Target, a putative bacterial gamma-glutamylcyclotransferase: MSEATTRSSGKVEVAHLFVYGTLTDKPRLYKIAGKSFPTSPACLKDFKKLASRFGYPYIIPEKGSVVEGLLIRNIDEQSLERIDRYEDEGRLYYRKEIQVVSAGEEIRCETYVGNPKFLDPRH

Starting binder, a 68-residue minibinder: SLLDDMMDLIRSSKEFMDPEERARFERRLRRFMRRVRRIRRAIGDEEAYEEALAEEYRELLRDFPTRN

The two are predicted to dock like this:
């Protein structure tokens, strides 16, 4: 009888976020999320950052463009819920899966993309 | 409406301010609302009104950055 070794990480619901606006400020990130996280510089390829008429930054797909920002790692579910409220997720922004480059490594994470109805005046 | 959307964003932004920040923001917000009422009375063209409103909102956010 062979014994299968099963190890649970205990981390079922962690997220990684790429941010490109106010949450790149670490004191603000701490204030909003309630704790600190590992962060590193990162870039998002084939997107362009724009300023909305309200002054909020948003991103759109654009081949050849790059958005510079911050990768925030190991975000627990409660902290992510707080960040979603700060971003007005589901109305002002939507959280979407993407890949970024950090320290030469491609990393799957999420980012906030703007709702075109609010943030892109051309809509 | 654009103003309704702005007011919703303003209300939710207060949730993330400490009491000192909120007090400063409330004072600035009263000025913002006075200016908006003047703009509404002075500008009949809807497109021009909305541009003036957006400029006032951007000024508010310069002192109180919120959201992404």
């Amino acid at each position: 009888m062979s014994e299968a070794t099963t190890r649970s990480s205990g981390k079922v619901e962690v997220a990684h976020l790429f941010v490109y606006g106010t949450l790149t400020d670490k004191p603000r990130l701490y204030k909003i999320a309630g704790k600190s996280f590992p962060t590193s510089p990162a870039c998002l390829k084939d997107f362009k950052k724009l300023a909305s008429r309200f002054g909020y930054p948003y991103i759109i797909p654009e081949k050849g463009s790059v958005v510079e920002g911050l990768l925030i790692r190991n975000i627990d579910e409660q902290s992510l819920e707080r960040i979603d409220r700060y971003e007005d997720e589901g109305r002002l922004y939507y959280r979407k899966e993407i890949q970024v480059v950090s320290a030469g490594e491609e990393i799957r994470c999420e980012t906030y993309v703007g709702n075109p109805k609010f943030l892109d005046p051309r809509h | 409406s654009l103003l309704d959307d702005m007011m919703d964003l303003i209300r939710s932004s207060k949730e993330f301010m400490d009491p000192e920040e909120r007090a400063r923001f409330e004072r600035r917000l009263r000025r913002f609302m006075r200016r908006v009422r003047r703009i509404r009375r002075a500008i009949g063209d809807e497109e021009a009104y909305e541009e003036a409103l957006a400029e006032e909102y951007r000024e508010l956010l310069r002192d109180f950055p919120t959201r992404n």

All structures and binding outcomes here are computed, so experiments might tell a different story.

## Mutant 1: R58E

Binder R58, in helix 3, hydrogen-bonds to the backbone of target R53 and lies against target F54 and G55. Does R58E leave the target bound more firmly than the incumbent, the best design so far, does?

Prediction: No, far less firmly. The mutant finds no reliable placement on the target. Glutamate is shorter and cannot donate arginine's hydrogen bond, which may explain the loss.

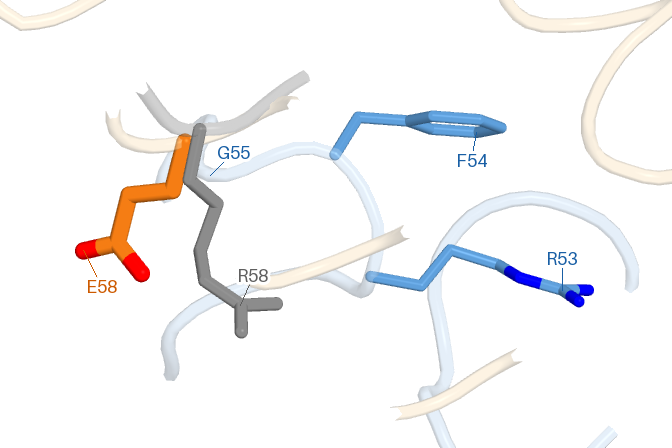
R58E beside target R53, F54 and G55, with the old side chain gray, the new one orange and target residues blue. Each close-up shows one of several predicted models, with close polar atoms joined by dashes; the discussion ignores those that don't recur across predictions.

## Mutant 2: S12H, F16H, Y57H

In binder helix 1, S12 has no consistent contact, while F16 rests on target I32, R85 and Y86. Y57, in helix 3, touches target F54 and Y56, hydrogen-bonding to the latter. True or false: histidine at all three positions would outperform the incumbent?

Prediction: False, it would underperform badly. No dependable complex emerges, and the blame cannot be assigned to any one histidine.

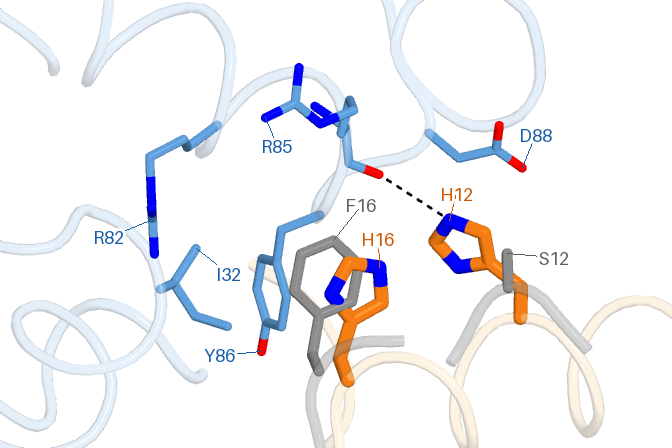
F16H and S12H near target I32, R85 and Y86.

## Mutant 3: F16Y, R67V

Binder R67, in the tail, lies against target Y56 and hydrogen-bonds with T22 and Y86. What's the verdict on R67V together with F16Y, beside target I32, R85 and Y86?

Prediction: Unfavorable, much weaker binding. The binding mode becomes uncertain. Valine may be too short, or tyrosine's hydroxyl may crowd its neighbors.

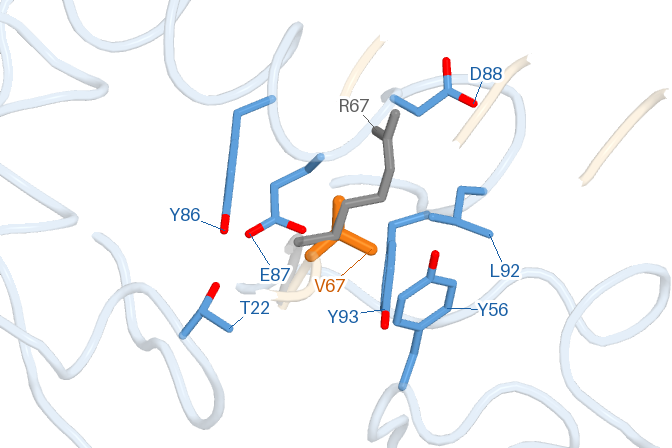
R67V near target T22, Y56 and Y86.

## Mutant 4: R58T

Could R58T, replacing the binder's contact with target R53, F54 and G55, give a tighter hold?

Prediction: No, a far looser hold, with no convincing placement. Threonine is neutral, so glutamate's negative charge was probably not the whole problem. Arginine's reach and hydrogen bond seem to matter.

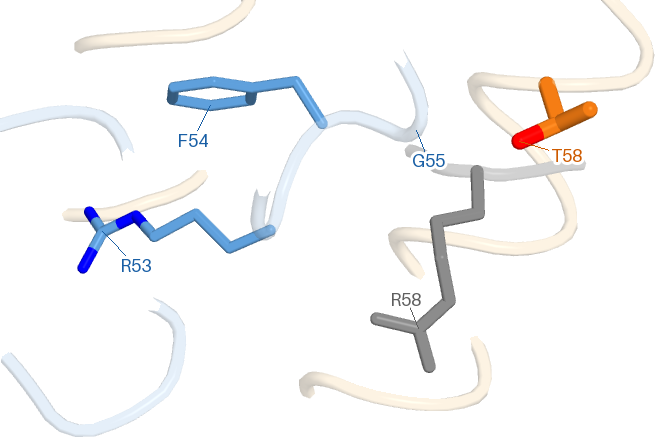
R58T beside target R53, F54 and G55.

## Mutant 5: D5H, M17Q

Binder D5, in helix 1, touches target F118, and loop residue M17 grazes target K31. Does D5H with M17Q retain, exceed or fall short of the incumbent's binding?

Prediction: It falls far short and has no trustworthy pose. The modest original contacts do not explain so large a drop.

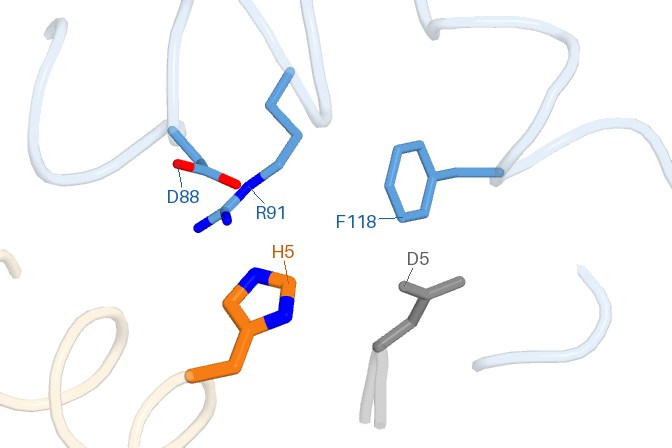
D5H, laid onto the incumbent's pose, near target D88, R91 and F118.

## Mutant 6: Y57L

Binder Y57 meets target F54 and Y56. Does Y57L leave the target bound more firmly?

Prediction: No, far less firmly. The model cannot place this mutant reliably. Leucine lacks both the ring and the hydroxyl that can bond to target Y56, so hydrophobicity alone seems insufficient.

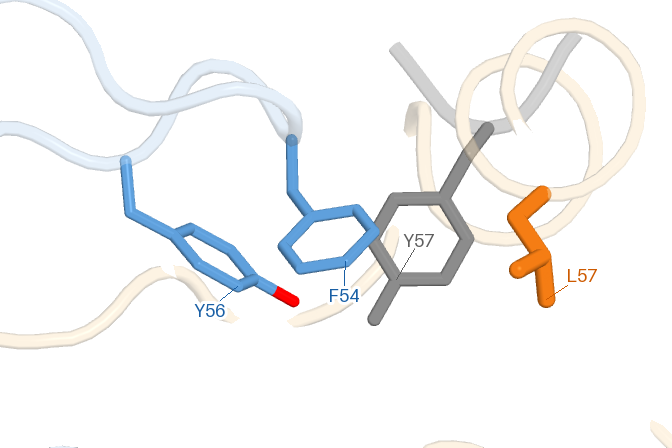
Y57L beside target F54 and Y56.

## Mutant 7: F16L, E21Q

Binder F16 covers target I32, R85 and Y86, and E21, in helix 2, forms a salt bridge with target K31. True or false: F16L with E21Q would outperform the incumbent?

Prediction: False, it would do far worse, with no settled binding mode. A ring and a charge disappear together, and either could matter.

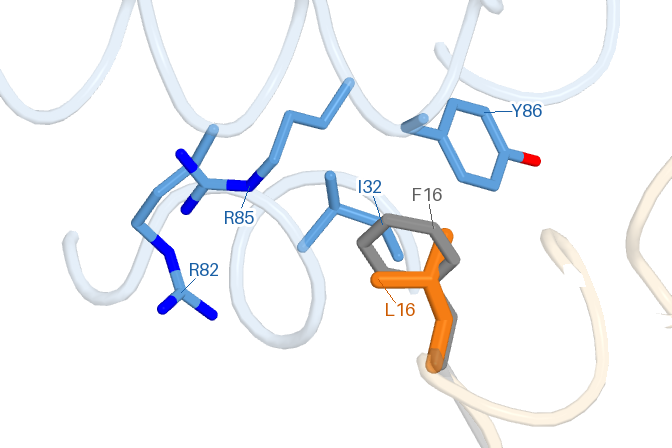
F16L, laid onto the incumbent's pose, near target I32, R85 and Y86.

## Mutant 8: F16L

What's the verdict on F16L alone, against target I32, R85 and Y86, with binder E21 intact?

Prediction: Unfavorable, much weaker binding, again without a credible pose. F16L is enough to cause the drop, suggesting that this patch prefers a flat ring to a branched chain.

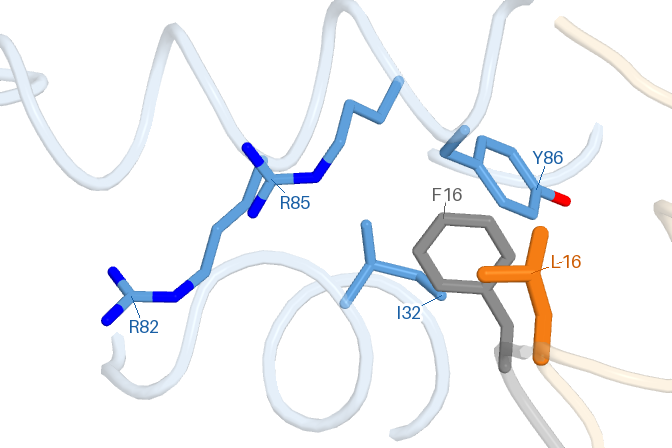
F16L near target I32, R85 and Y86.

## Mutant 9: D8E

Binder D8, in helix 1, only brushes target R91. Could D8E tighten the hold?

Prediction: No, the hold stays similar. The longer E8 reaches target R91 and forms a salt bridge, but the cost of shedding water may offset the attraction. The mutation is not kept.

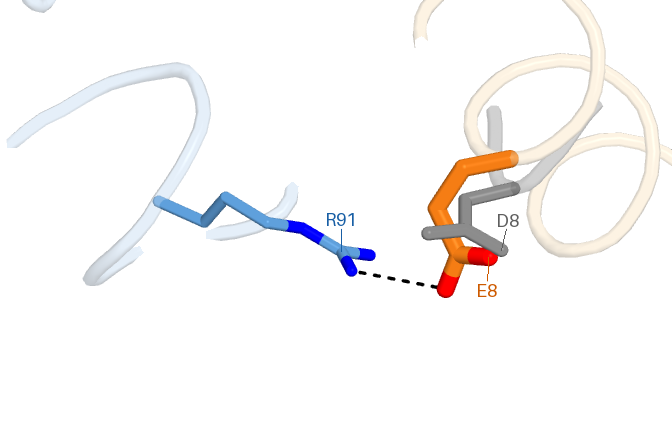
D8E beside target R91.

## Mutant 10: L2Y, Y57L

Binder L2, in helix 1, shares target F54 with Y57, which also contacts target Y56. Does L2Y with Y57L retain, exceed or fall short of the incumbent's binding?

Prediction: It falls far short, with no reliable complex. Y57L does that alone, so we learn only that L2Y cannot rescue it.

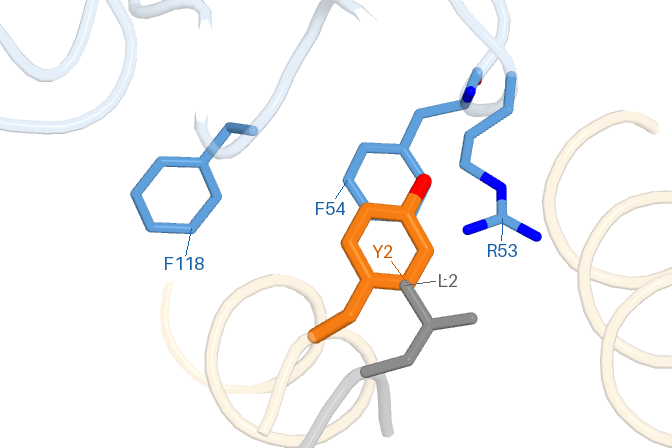
L2Y, laid onto the incumbent's pose, near target R53, F54 and F118.

## Mutant 11: D5Y, D18E, N68D

Binder D5 touches target F118, and loop residue D18 skims target K31. Terminal N68 hydrogen-bonds with target Y20, G21, T22 and E87 and rests against Y93. Do D5Y, D18E and N68D leave the target bound more firmly?

Prediction: No, less firmly. Y5 adds contacts with target F54, R91 and L92, while E18 still only skims K31. D68 loses target Y20 and Y93 and brings a negative charge near E87. That repulsion is a plausible cause, though it is not isolated.

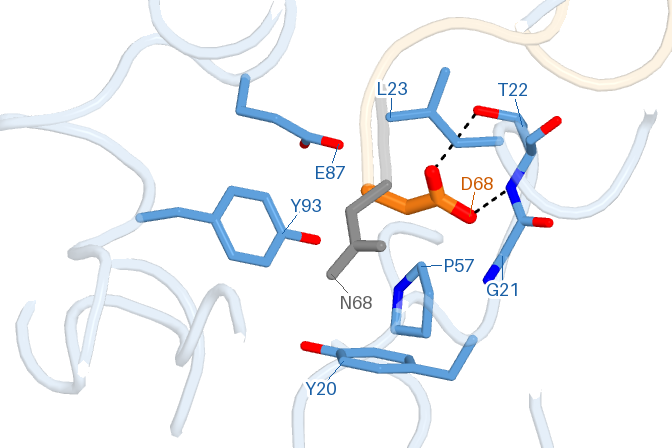
N68D among target Y20, G21, T22, E87 and Y93.

## Mutant 12: N68F

Binder N68's side chain hydrogen-bonds to target Y20. True or false: N68F would outperform the incumbent?

Prediction: False, it would underperform. F68 lies against target P57 and Y93 and keeps backbone bonds to T22 and E87, but loses those to Y20 and G21. The added packing apparently cannot replace them.

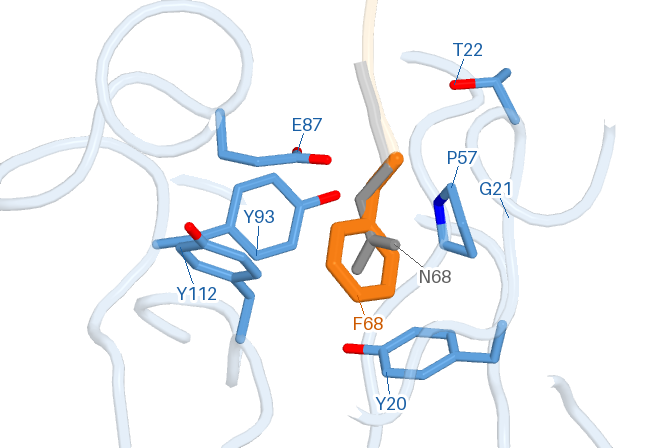
N68F among target Y20, G21, P57 and Y93.

## Mutant 13: F16H, A54F, R67K

Binder F16 contacts target I32, R85 and Y86; A54, in helix 3, grazes target R53; and R67 meets target T22, Y56 and Y86. What's the verdict on F16H, A54F and R67K together?

Prediction: Favorable, stronger binding, and this mutant becomes the incumbent. H16 keeps a ring against target I32 and Y86, binder F54 packs against target R53 and F54, and K67 adds target L92 to arginine's contacts. The gain comes despite lost salt bridges from binder E15 to target R85 and binder E50 to target R53. Broader packing may be responsible, but no single mutation can be credited.

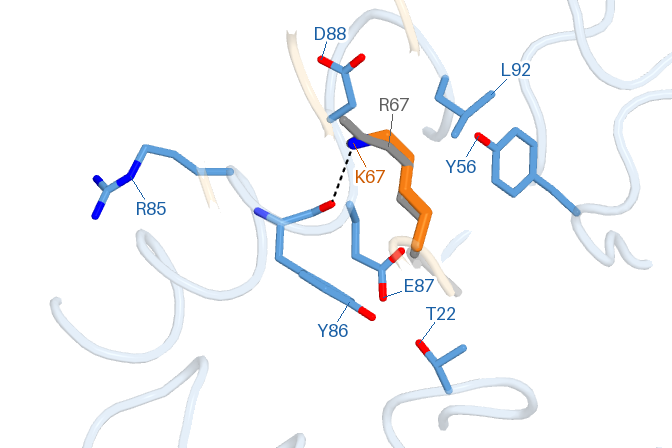
R67K near target T22, Y56, Y86 and L92.

## Mutant 14: F54M, R58Y, K67R

Binder F54 and R58 both contact target R53 and F54, while K67 touches target T22, Y56, Y86 and L92. Could F54M, R58Y and K67R tighten the hold?

Prediction: No, a far looser hold, with no dependable pose. Losing R58 is the leading suspect, given the earlier mutations there, although the other two may contribute.

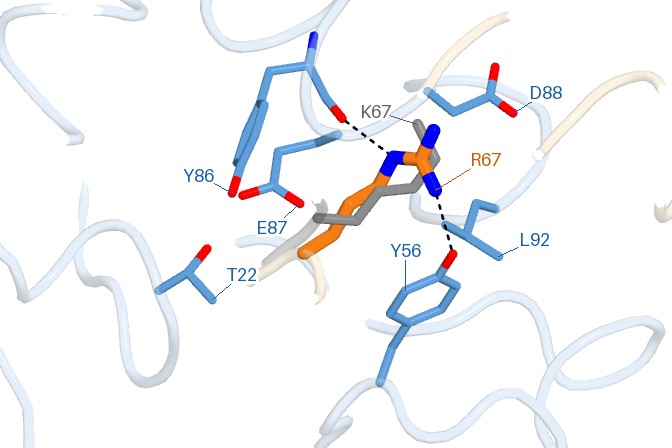
K67R near target T22, Y56, Y86 and L92.

## Mutant 15: S13E

Binder S13, in helix 1, makes only glancing contact with target Y56. Does S13E retain, exceed or fall short of the incumbent's binding?

Prediction: It exceeds it and becomes the incumbent. E13 hydrogen-bonds to target Y56, probably helped by its greater reach. The binder's tail also adjusts: T66 takes over K67's backbone bond to target T22, and P65 loses its bond to target R28.

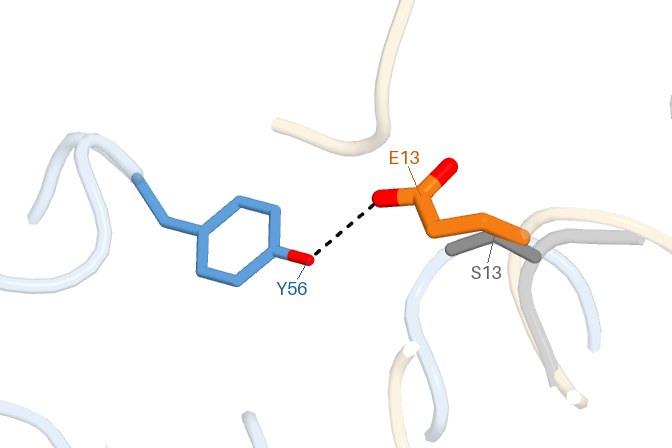
S13E beside target Y56.

## Mutant 16: D5L, D18Y

Binder D5 touches target F118, and D18 barely reaches target K31. Do D5L and D18Y leave the target bound more firmly?

Prediction: Yes, more firmly, and both are kept. L5 nestles against target F54, R91 and F118. Y18 lies on target P27 and K31 and hydrogen-bonds to P27's backbone. Binder L9 gains contact with target D88, and E13 switches its hydrogen bond to target Y86, while the E21 bridge to target K31 and the T66 bond to target T22 disappear. Trading two aspartates for better packing probably helps, though their shares are unknown.

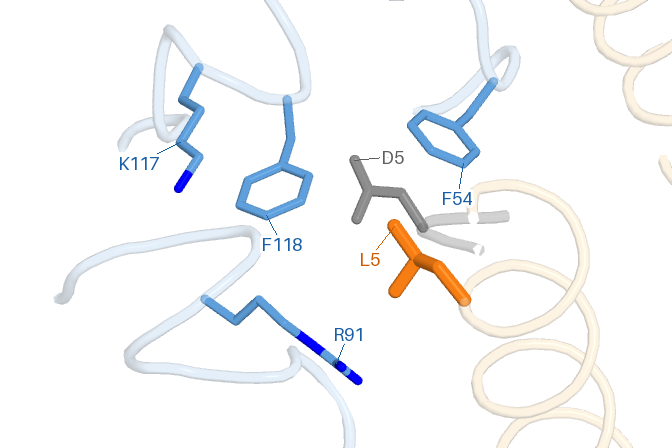
D5L near target F54, R91 and F118.

## What the predictions favor

The best design carries D5L, S13E, F16H, D18Y, A54F and R67K. It has a confidently modelled interface and is predicted to bind far better than the start.

Final binder: SLLDLMMDLIRSEKEHMYPEERARFERRLRRFMRRVRRIRRAIGDEEAYEEALFEEYRELLRDFPTKN

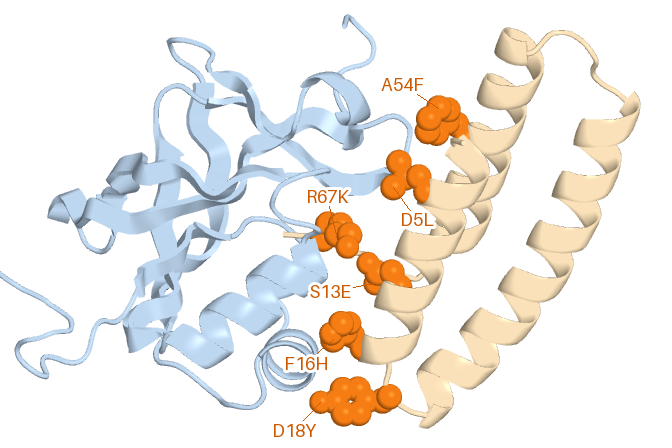
The final complex, with the target pale blue, the binder pale orange and side chains that differ from the start as orange spheres.

The predictions favor covering target F54 and Y56 with nonpolar and aromatic side chains: binder L2, L5, M6, L9, F54, Y57 and L61. Position 57 appears to need tyrosine's ring and hydrogen bond, and position 58 an arginine reaching the backbone of target R53.

Near target I32 and Y86, they favor phenylalanine or histidine at binder position 16, with glutamate at 13 accepting a hydrogen bond from a target tyrosine. Tyrosine at 18, introduced together with L5, appears to suit target P27 and K31. In the tail, they favor a long basic side chain at 67 and a neutral amide at 68, bonding to target Y20.

They argue against replacing binder R58, putting leucine at 16 or 57, and placing an acid or a bulky ring at 68. Salt bridges are a poor guide here: adding one makes no real difference, and predicted binding improves even as others are lost.